Designing a helical minibinder against GrpE

A protein helix offers no deep pocket, so a binder must cover its exposed hydrocarbon with side chains of matching shape while accommodating the charges alongside. The site on GrpE from Eubacteriales posed this problem: a helical surface of leucine, isoleucine, valine and phenylalanine, bordered by polar and charged residues. The structures and outcomes described here came from a structural model and are plausible predictions that no experiment has checked.

Target sequence: MENNTPVDKNKEISQETFEPALEKKAEEGTKTEEITEKGETTEMVNIEELKRQYDEQLKRSDEYYQRLIRMQADFENYRRRVGKEKEELLKFAAEDLIVKLLPVLDNFERALVAPNEDNQNTSKFKEGIEMIYRQFIDVLVKEGLSIIPTVGQQFDPVNHEVILQEEIEGQPDNNIIEELRRGYFFKGKVIRPAWVKVARSGKS

The starting binder, with 72 residues and two helices joined by a loop: DDDDDDDDDDDEERRRLRLYRRAYRALERLLEAIENFAESADDDDEQAIEDAYEAVQRYLPEFLRLLIEVLQ

Modelled complex:
């Protein structure tokens, strides 16, 4: 049954319908609902109760809205934090890859300083490796790689690691006299210190 | 909405992980190739030198492409 449509009484009619005269007394008549004190009091009480329920629903709606705003703010903060963490992990992974390619550069250099032979085929491939090495270095330098200066520089514990010391007259104390392994900067950061031999000019 | 955001982040993360893995594999192959060249040059073994040179030529461009993409 129904509940949503128009009833009885009425209609039956209708109603159905509606008989013509019945319907049209279109209110016909003075169906005055007299508004007595009783009627006003009853209607005022219903209005007050409805207003109280409405105010409660507004408060609940506001509470849910504030919860949604708080949840949205919390989620945005979480996304920002996760995004920063992801960026740091990717930066670390890329820097790690640069560090791990340094042995490739070391081996290129080893191949190029090997003694020359009179065999023209060997010399031709060595020249080809040199051209490839220069292309490799050019790309890496463009991406931010650079070589740490060594021989002739004063030792700097940020850039260099002392592997050997040798007493040499006429050299400043801690002057770098030999590079044992090339060190590198990447985007201004030391990613591998150079290994160096330094001069000592005697006791302390 | 959350599914869309999660799927996009997961896809990009998987793409970056695959890229990283490919770069490391290419690096390993390049390192082996240049080590072989240096050793073969020391031994003056012409066939080994040529083979190692060709491997360097093959693997370096792929590694450089992957490295540049990783750095971006």
């Amino acid at each position: 049954m129904e509940n949503n449509t128009p009833v009885d009484k009425n209609k039956e009619i209708s109603q159905e319908t509606f008989e013509p005269a019945l319907e049209k007394k279109a209110e016909e008549g003075t169906k005055t609902e007299e508004i007595t004190e009783k009627g006003e009091t009853t209607e005022m009480v219903n209005i007050e109760e409805l207003k109280r329920q409405y105010d409660e629903q507004l408060k609940r709606s506001d509470e849910y809205y504030q919860r949604l705003i708080r949840m949205q703010a919390d989620f945005e903060n979480y996304r920002r934090r996760v995004g920063k963490e992801k960026e740091e992990l990717l930066k670390f992974a890329a820097e790690d890859l640069i560090v791990k390619l340094l042995p490739v550069l070391d081996n290129f250099e080893r191949a190029l300083v090997a003694p020359n032979e009179d065999n023209q085929n060997t010399s031709k491939f060595k020249e080809g490796i040199e051209m490839i090495y220069r292309q490799f270095i050019d790309v890496l330098v463009k991406e931010g790689l650079s070589i740490i200066p060594t021989v002739g520089q004063q030792f700097d514990p940020v850039n260099h690691e002392v592997i050997l010391q040798e007493e040499i007259e006429g050299q400043p104390d801690n002057n770098i006299i030999e590079e044992l392994r090339r060190g590198y900067f990447f985007k201004g950061k030391v990613i591998r210190p150079a290994w160096v031999k330094v001069a000592r000019s005697g006791k302390s | 909405d959350d599914d869309d955001d999660d799927d996009d982040d997961d896809d990009e993360e998987r793409r970056r992980l695959r890229l990283y893995r490919r770069a490391y594999r290419a690096l390993e192959r390049l390192l082996e190739a240049i080590e072989n060249f240096a050793e073969s040059a020391d031994d003056d073994d012409e066939q080994a030198i040529e083979d190692a040179y060709e491997a360097v030529q093959r693997y370096l461009p792929e590694f450089l492409r992957l490295l540049i993409e990783v750095l971006q």

Each variant was compared with the parent sequence, the best design up to that point. All mutations were in the binder.

Variant 1. Leu27His + Asp44Asn + Glu46Asp was predicted to bind far worse than the parent sequence. In helix 1, Leu27 had rested on target Lys100 and Leu101; histidine kept those neighbours and hydrogen-bonded to the Lys100 backbone. In the loop, Asn44 removed a like-charge pairing with target Glu117 and added a hydrogen bond to Asn119, which Asp46 also still bonded. However, binder Leu30, Ile34 and Ala38 lost packing, suggesting that the new polar bonds were poor compensation for a looser helix.

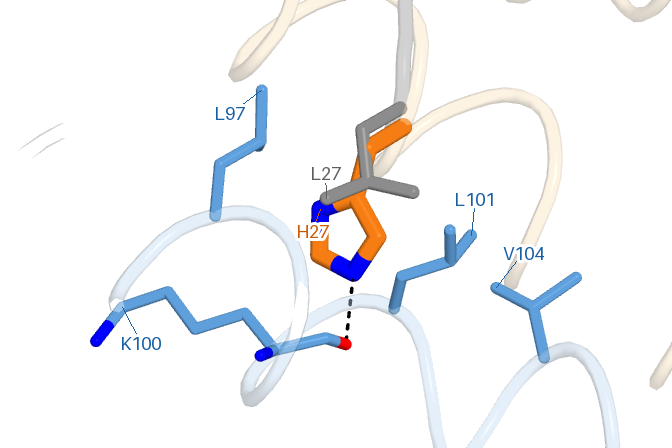
Leu27His beside target Leu97, Lys100, Leu101 and Val104, with the old side chain gray, the new one orange and target residues blue. Only one of the repeated predictions is pictured each time, with dashes for its possible hydrogen bonds; the text goes by what most predictions agree on, which may be fewer bonds.

Variant 2. Tyr20Phe + Ile34His + Glu50Asp scored far below the parent sequence, and the model could not place it with confidence. Originally, Tyr20 had touched target Ala93, Glu50 had leaned on Phe125, and Ile34 had sat among Val104, Asn107, Phe108 and Ile129. A polar ring probably suited that largely oily cluster poorly, although the three effects could not be separated.

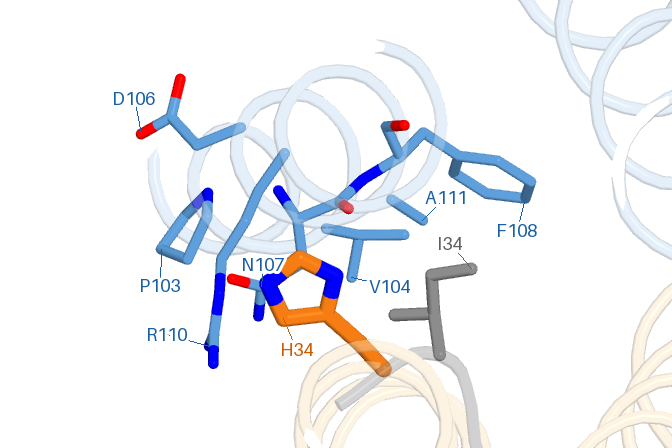
Ile34His, laid onto the earlier pose, near target Val104, Asn107 and Phe108.

Variant 3. With Glu39Ser + Asp42Leu + Glu50Ala, predicted binding was much weaker, and no reliable pose emerged. Asp42 had formed a salt bridge with target Arg110, Glu39 had grazed the same arginine, and Glu50 had met Phe125. Removing three acids changed both charge and packing, so no single mutation could be blamed.

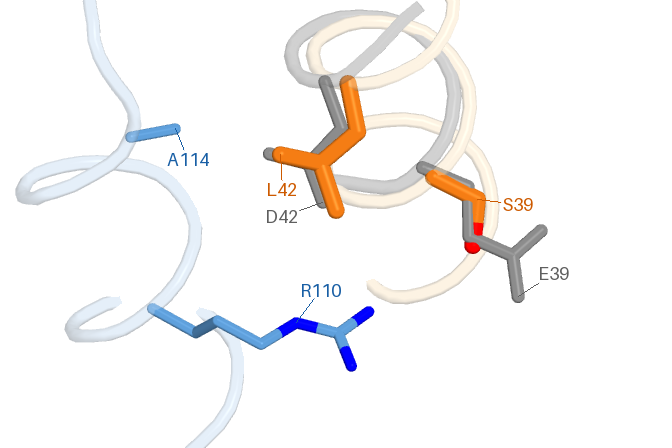
Asp42Leu and Glu39Ser near target Arg110 and Ala114.

Variant 4. Tyr20Ala was strongly disfavored by the calculation, which gave no dependable placement. The helix 1 tyrosine had covered target Ala93. Because alanine projects so little, a partner may need a long side chain to reach it, and a second methyl group presumably left a gap.

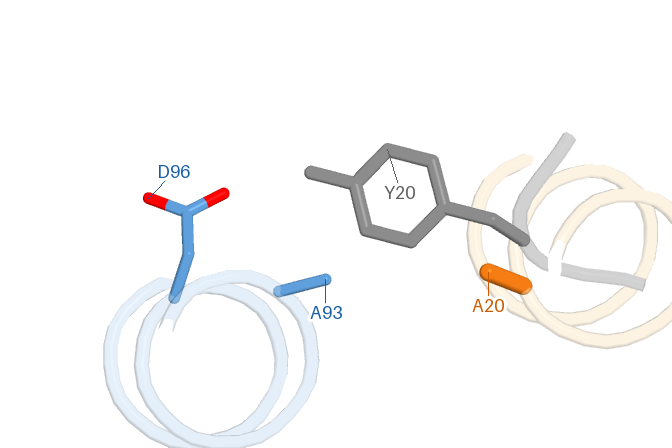
Tyr20Ala beside target Ala93 and Asp96.

Variant 5. Ile34Asn was much less likely to bind, by the model. Asparagine stayed against target Val104 and Asn107 and hydrogen-bonded to the latter, but gave up Phe108 and Ile129. Binder Tyr20 and Gln57 gained contacts while Leu30, Leu31 and Ala38 lost some. An amide is costly to strip of water, and its hydrogen bond apparently did not replace isoleucine's hydrophobic packing.

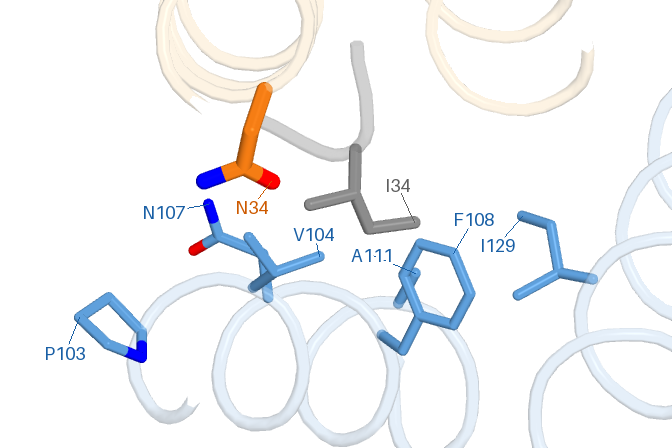
Ile34Asn among target Val104, Asn107, Phe108 and Ile129.

Variant 6. Leu67Lys scored well below the parent sequence, by a large margin, leaving the pose uncertain. Late in helix 2, the leucine had nestled against target Leu97 and Ile98. Lysine probably brought a charge into a patch with nothing to neutralize it.

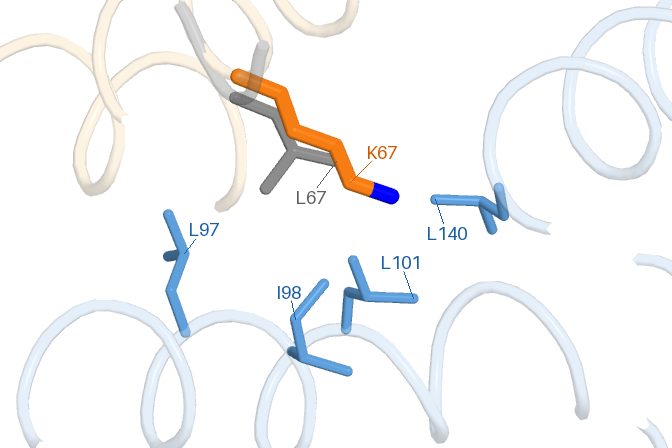
Leu67Lys, laid onto the earlier pose, near target Leu97, Ile98, Leu101 and Leu140.

Variant 7. For Glu35Arg, the model predicted far worse binding. The helix 1 glutamate had only brushed target Asn107, and arginine found no lasting partner. Binder Glu46 gained a hydrogen bond to target Asn121, but Leu31, Ile34 and Ala38 lost packing. Repulsion from target Arg110 was conceivable, though the contacts did not establish a cause.

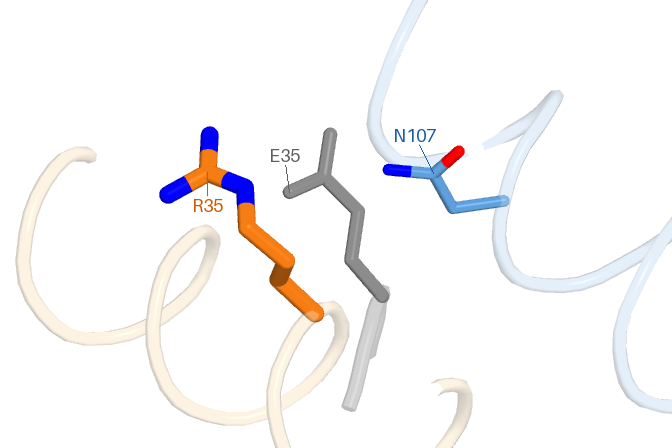
Glu35Arg near target Asn107.

Variant 8. Ala38Ile made predicted binding much weaker. Alanine, late in helix 1, had fitted against target Arg110 and Ala111. With isoleucine the binder shifted, and the new side chain merely skimmed Asn107, Phe108, Phe125 and Ile129. Binder Ile34 and Phe37 found new partners, while Leu30 left target Val104 and Leu31 left Pro103. In this sequence, the added bulk seemed to displace the helix.

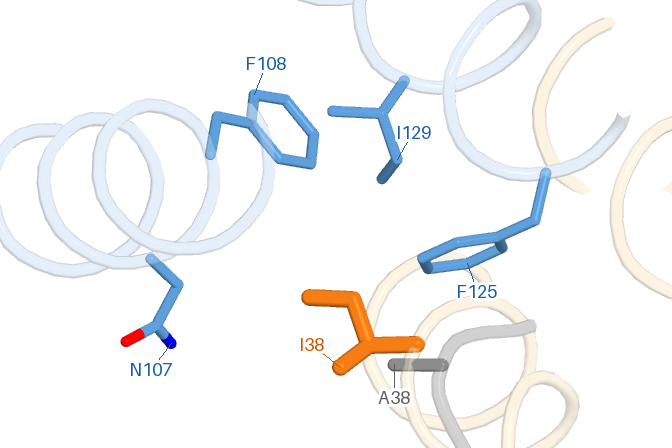
Ala38Ile, with the old binder laid onto the new pose, near target Asn107, Phe108, Phe125 and Ile129.

Variant 9. The calculation heavily disfavored Leu30Phe and settled on no trustworthy pose. In mid-helix 1, Leu30 had contacted target Val104 and Phe136. Phenylalanine preserved the nonpolar character, so its larger, rigid ring was the likely difficulty.

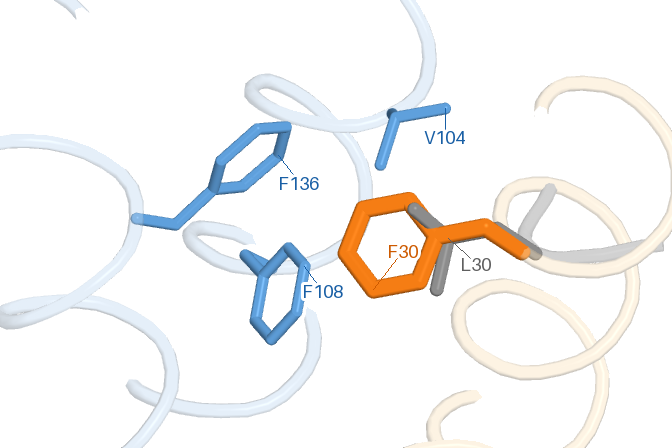
Leu30Phe, laid onto the earlier pose, among target Val104, Phe108 and Phe136.

Variant 10. Gln57Asn + Phe63Tyr + Leu67Phe was predicted to bind far worse, with no convincing placement. Along helix 2, Gln57 had been at the edge of target Ile132, Phe63 against Leu101 and Phe136, and Leu67 against Leu97 and Ile98. A buried hydroxyl at 63 or crowding at 67 could have been responsible, but neither was tested alone.

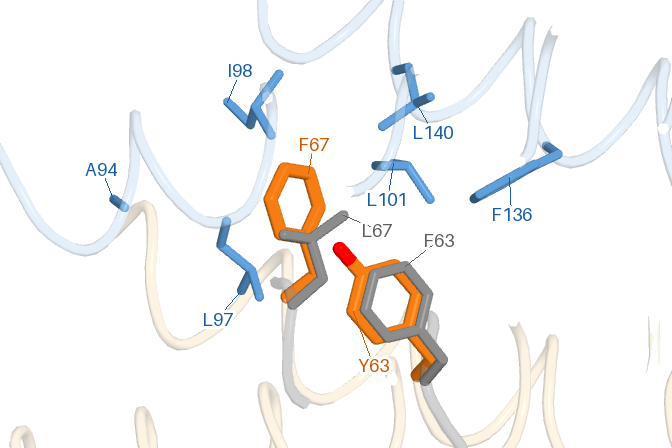
Leu67Phe and Phe63Tyr near target Leu97, Ile98, Leu101 and Phe136.

Variant 11. Gln57Leu scored below the parent sequence. Leucine turned glutamine's glancing touch on target Ile132 into proper packing, yet binder Ala38 lost its contact with target Arg110 and Asp42 lost its salt bridge there. The local gain may have come at the expense of fit elsewhere.

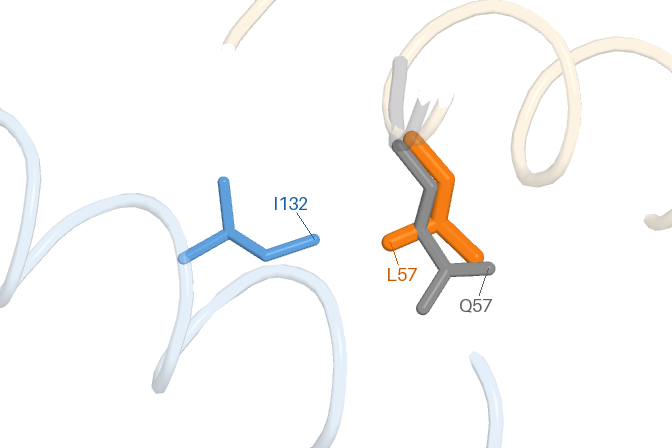
Gln57Leu beside target Ile132.

Variant 12. Glu50Pro was predicted to bind better and became the parent sequence. Proline lay against target Phe125, as glutamate had, while binder Ile34 lost touch with target Ile129, so the contacts alone did not explain the gain. Proline is often tolerated near the start of a helix, and here it may have stiffened the beginning of helix 2 while presenting a nonpolar ring to the phenylalanine.

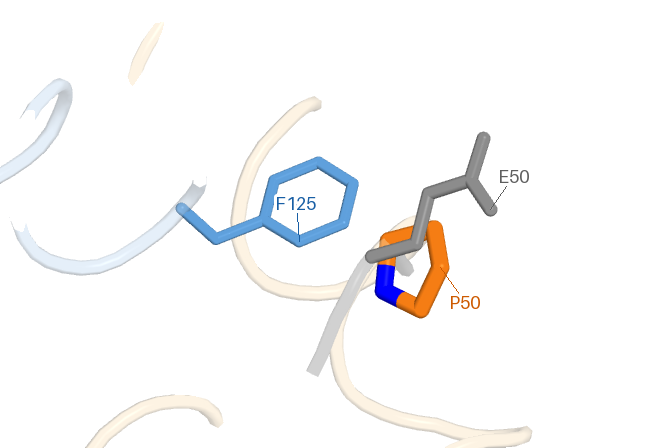
Glu50Pro beside target Phe125.

Variant 13. Added to the Pro50 parent sequence, Ala23Val left the design far less likely to bind, by the model. Valine in helix 1 pressed on target Leu97, which alanine had scarcely reached. On helix 2, Leu71 gained target Ala94, but Val70 lost Ala94 and Leu97, and Tyr53 lost Ile132. The branched side chain may have wedged the neighbouring helix away.

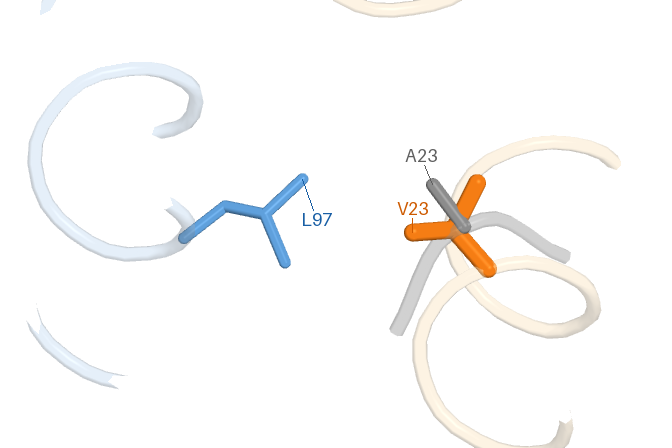
Ala23Val beside target Leu97.

Variant 14. Asp7Ser + Leu31Glu + Ala38Ile scored above the parent sequence and replaced it, retaining Pro50. Position 7 made no stable target contact before or after. Glu31 kept leucine's contact with target Val104 but released Pro103, and Ile38 retained Arg110 and Ala111 while adding Asn107. Binder Leu27, Leu30 and Ile34 gained target Val104, Phe108 and Ile129, respectively, although Ile34 left Val104, Asp42 lost its salt bridge, and Glu46 lost its bond to Asn119.

The same isoleucine had been strongly disfavored in variant 8. Its effect therefore seemed to depend on context. Perhaps the change at 31 let helix 1 settle differently, but Ser7 and Pro50 were also present, and no mutation could take sole credit.

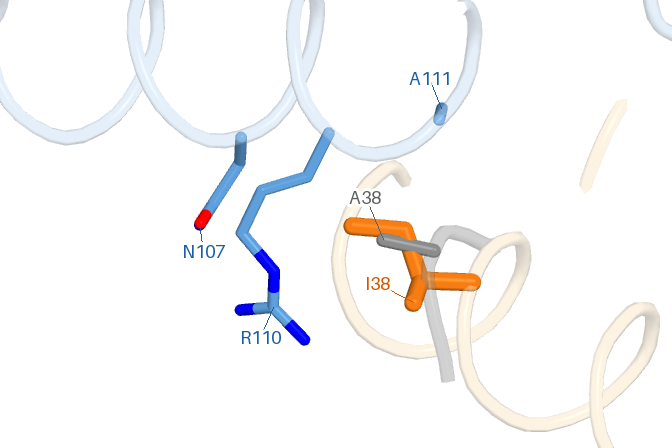
Ala38Ile against target Asn107, Arg110 and Ala111.

Variant 15. Glu13Ala + Phe37Trp + Glu46Leu gave much weaker predicted binding than the new parent sequence. Ala13 still touched target Lys86 but could not form glutamate's salt bridge. Trp37 kept target Phe125 and Ile129 while losing phenylalanine's contacts with Ala111 and Lys126, and Leu46 exchanged a faint contact with Asn119 for one with Thr122. Binder Leu30 and Ile34 also lost packing, consistent with an oversized ring lifting helix 1, though the lost charges may have contributed.

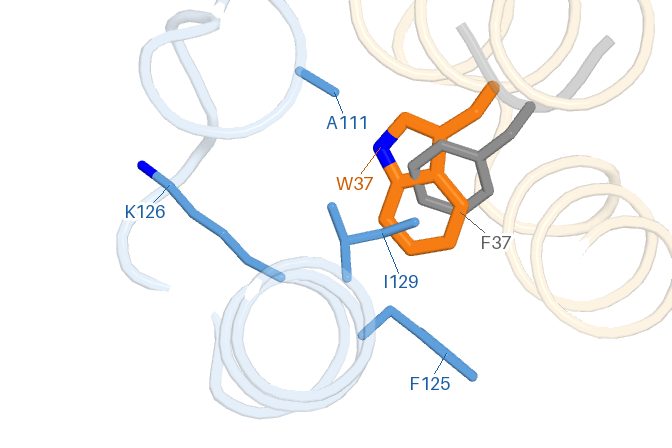
Phe37Trp among target Ala111, Phe125, Lys126 and Ile129.

Variant 16. Glu31Phe + Asp44His + Leu71Phe was sharply disfavored by the calculation and could not be positioned reliably. Glu31 had rested on target Val104, Asp44 had hydrogen-bonded to Asn119, and Leu71, at the end of helix 2, had met Ile98 and Glu143. Any of the three new rings might have upset that fit.

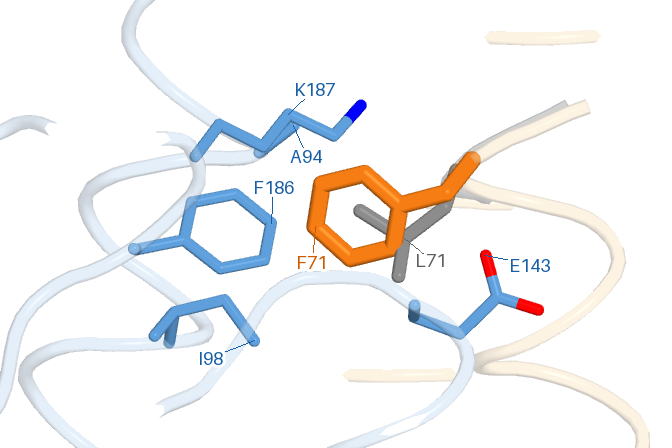
Leu71Phe near target Ala94, Ile98, Glu143 and Phe186.

The best design was variant 14, carrying Asp7Ser + Leu31Glu + Ala38Ile + Glu50Pro. It was predicted to bind far better than the start, with a confidently modelled interface.

Final sequence: DDDDDDSDDDDEERRRLRLYRRAYRALERLEEAIENFIESADDDDEQAIPDAYEAVQRYLPEFLRLLIEVLQ

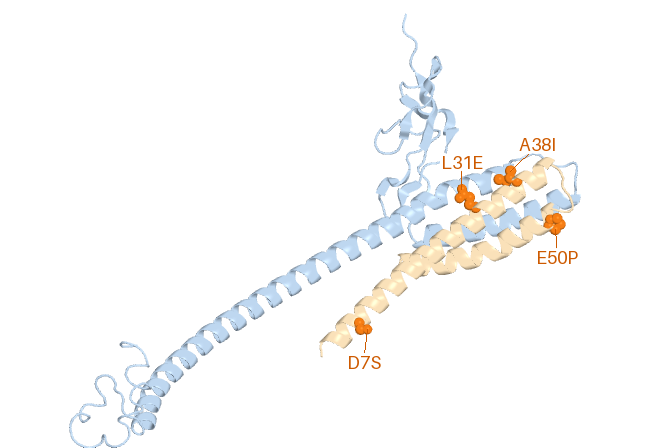
The final complex, with the target pale blue, the binder pale orange and side chains that differ from the start as orange spheres.

For this target, the predictions favored two closely fitted hydrophobic helices. Helix 1 used Tyr20 over target Ala93, aliphatic Leu27, Leu30 and Ile34 along the strip from Leu101 to Phe108, and Phe37 against Phe125 and Ile129. Helix 2 placed Pro50 and Tyr53 on target Phe125, Val56 and Leu60 on Ile132, Phe63 and Leu64 on Phe136, and Leu67 and Leu71 on Ile98. Polar links stayed at the margins, where binder Asp6 and Glu13 paired with target Arg79 and Lys86, and Asp44 bonded to Asn119.

The calculations favored keeping a large side chain at binder position 20, a small one at 23 and glutamine at 57, and avoiding a polar residue at 34, an aromatic ring at 30 and a positive charge at 35 or 67. Isoleucine at 38 was favored only in the company of Ser7, Glu31 and Pro50. An added contact was no guarantee of stronger predicted binding, because the fit along both helices appeared to matter more.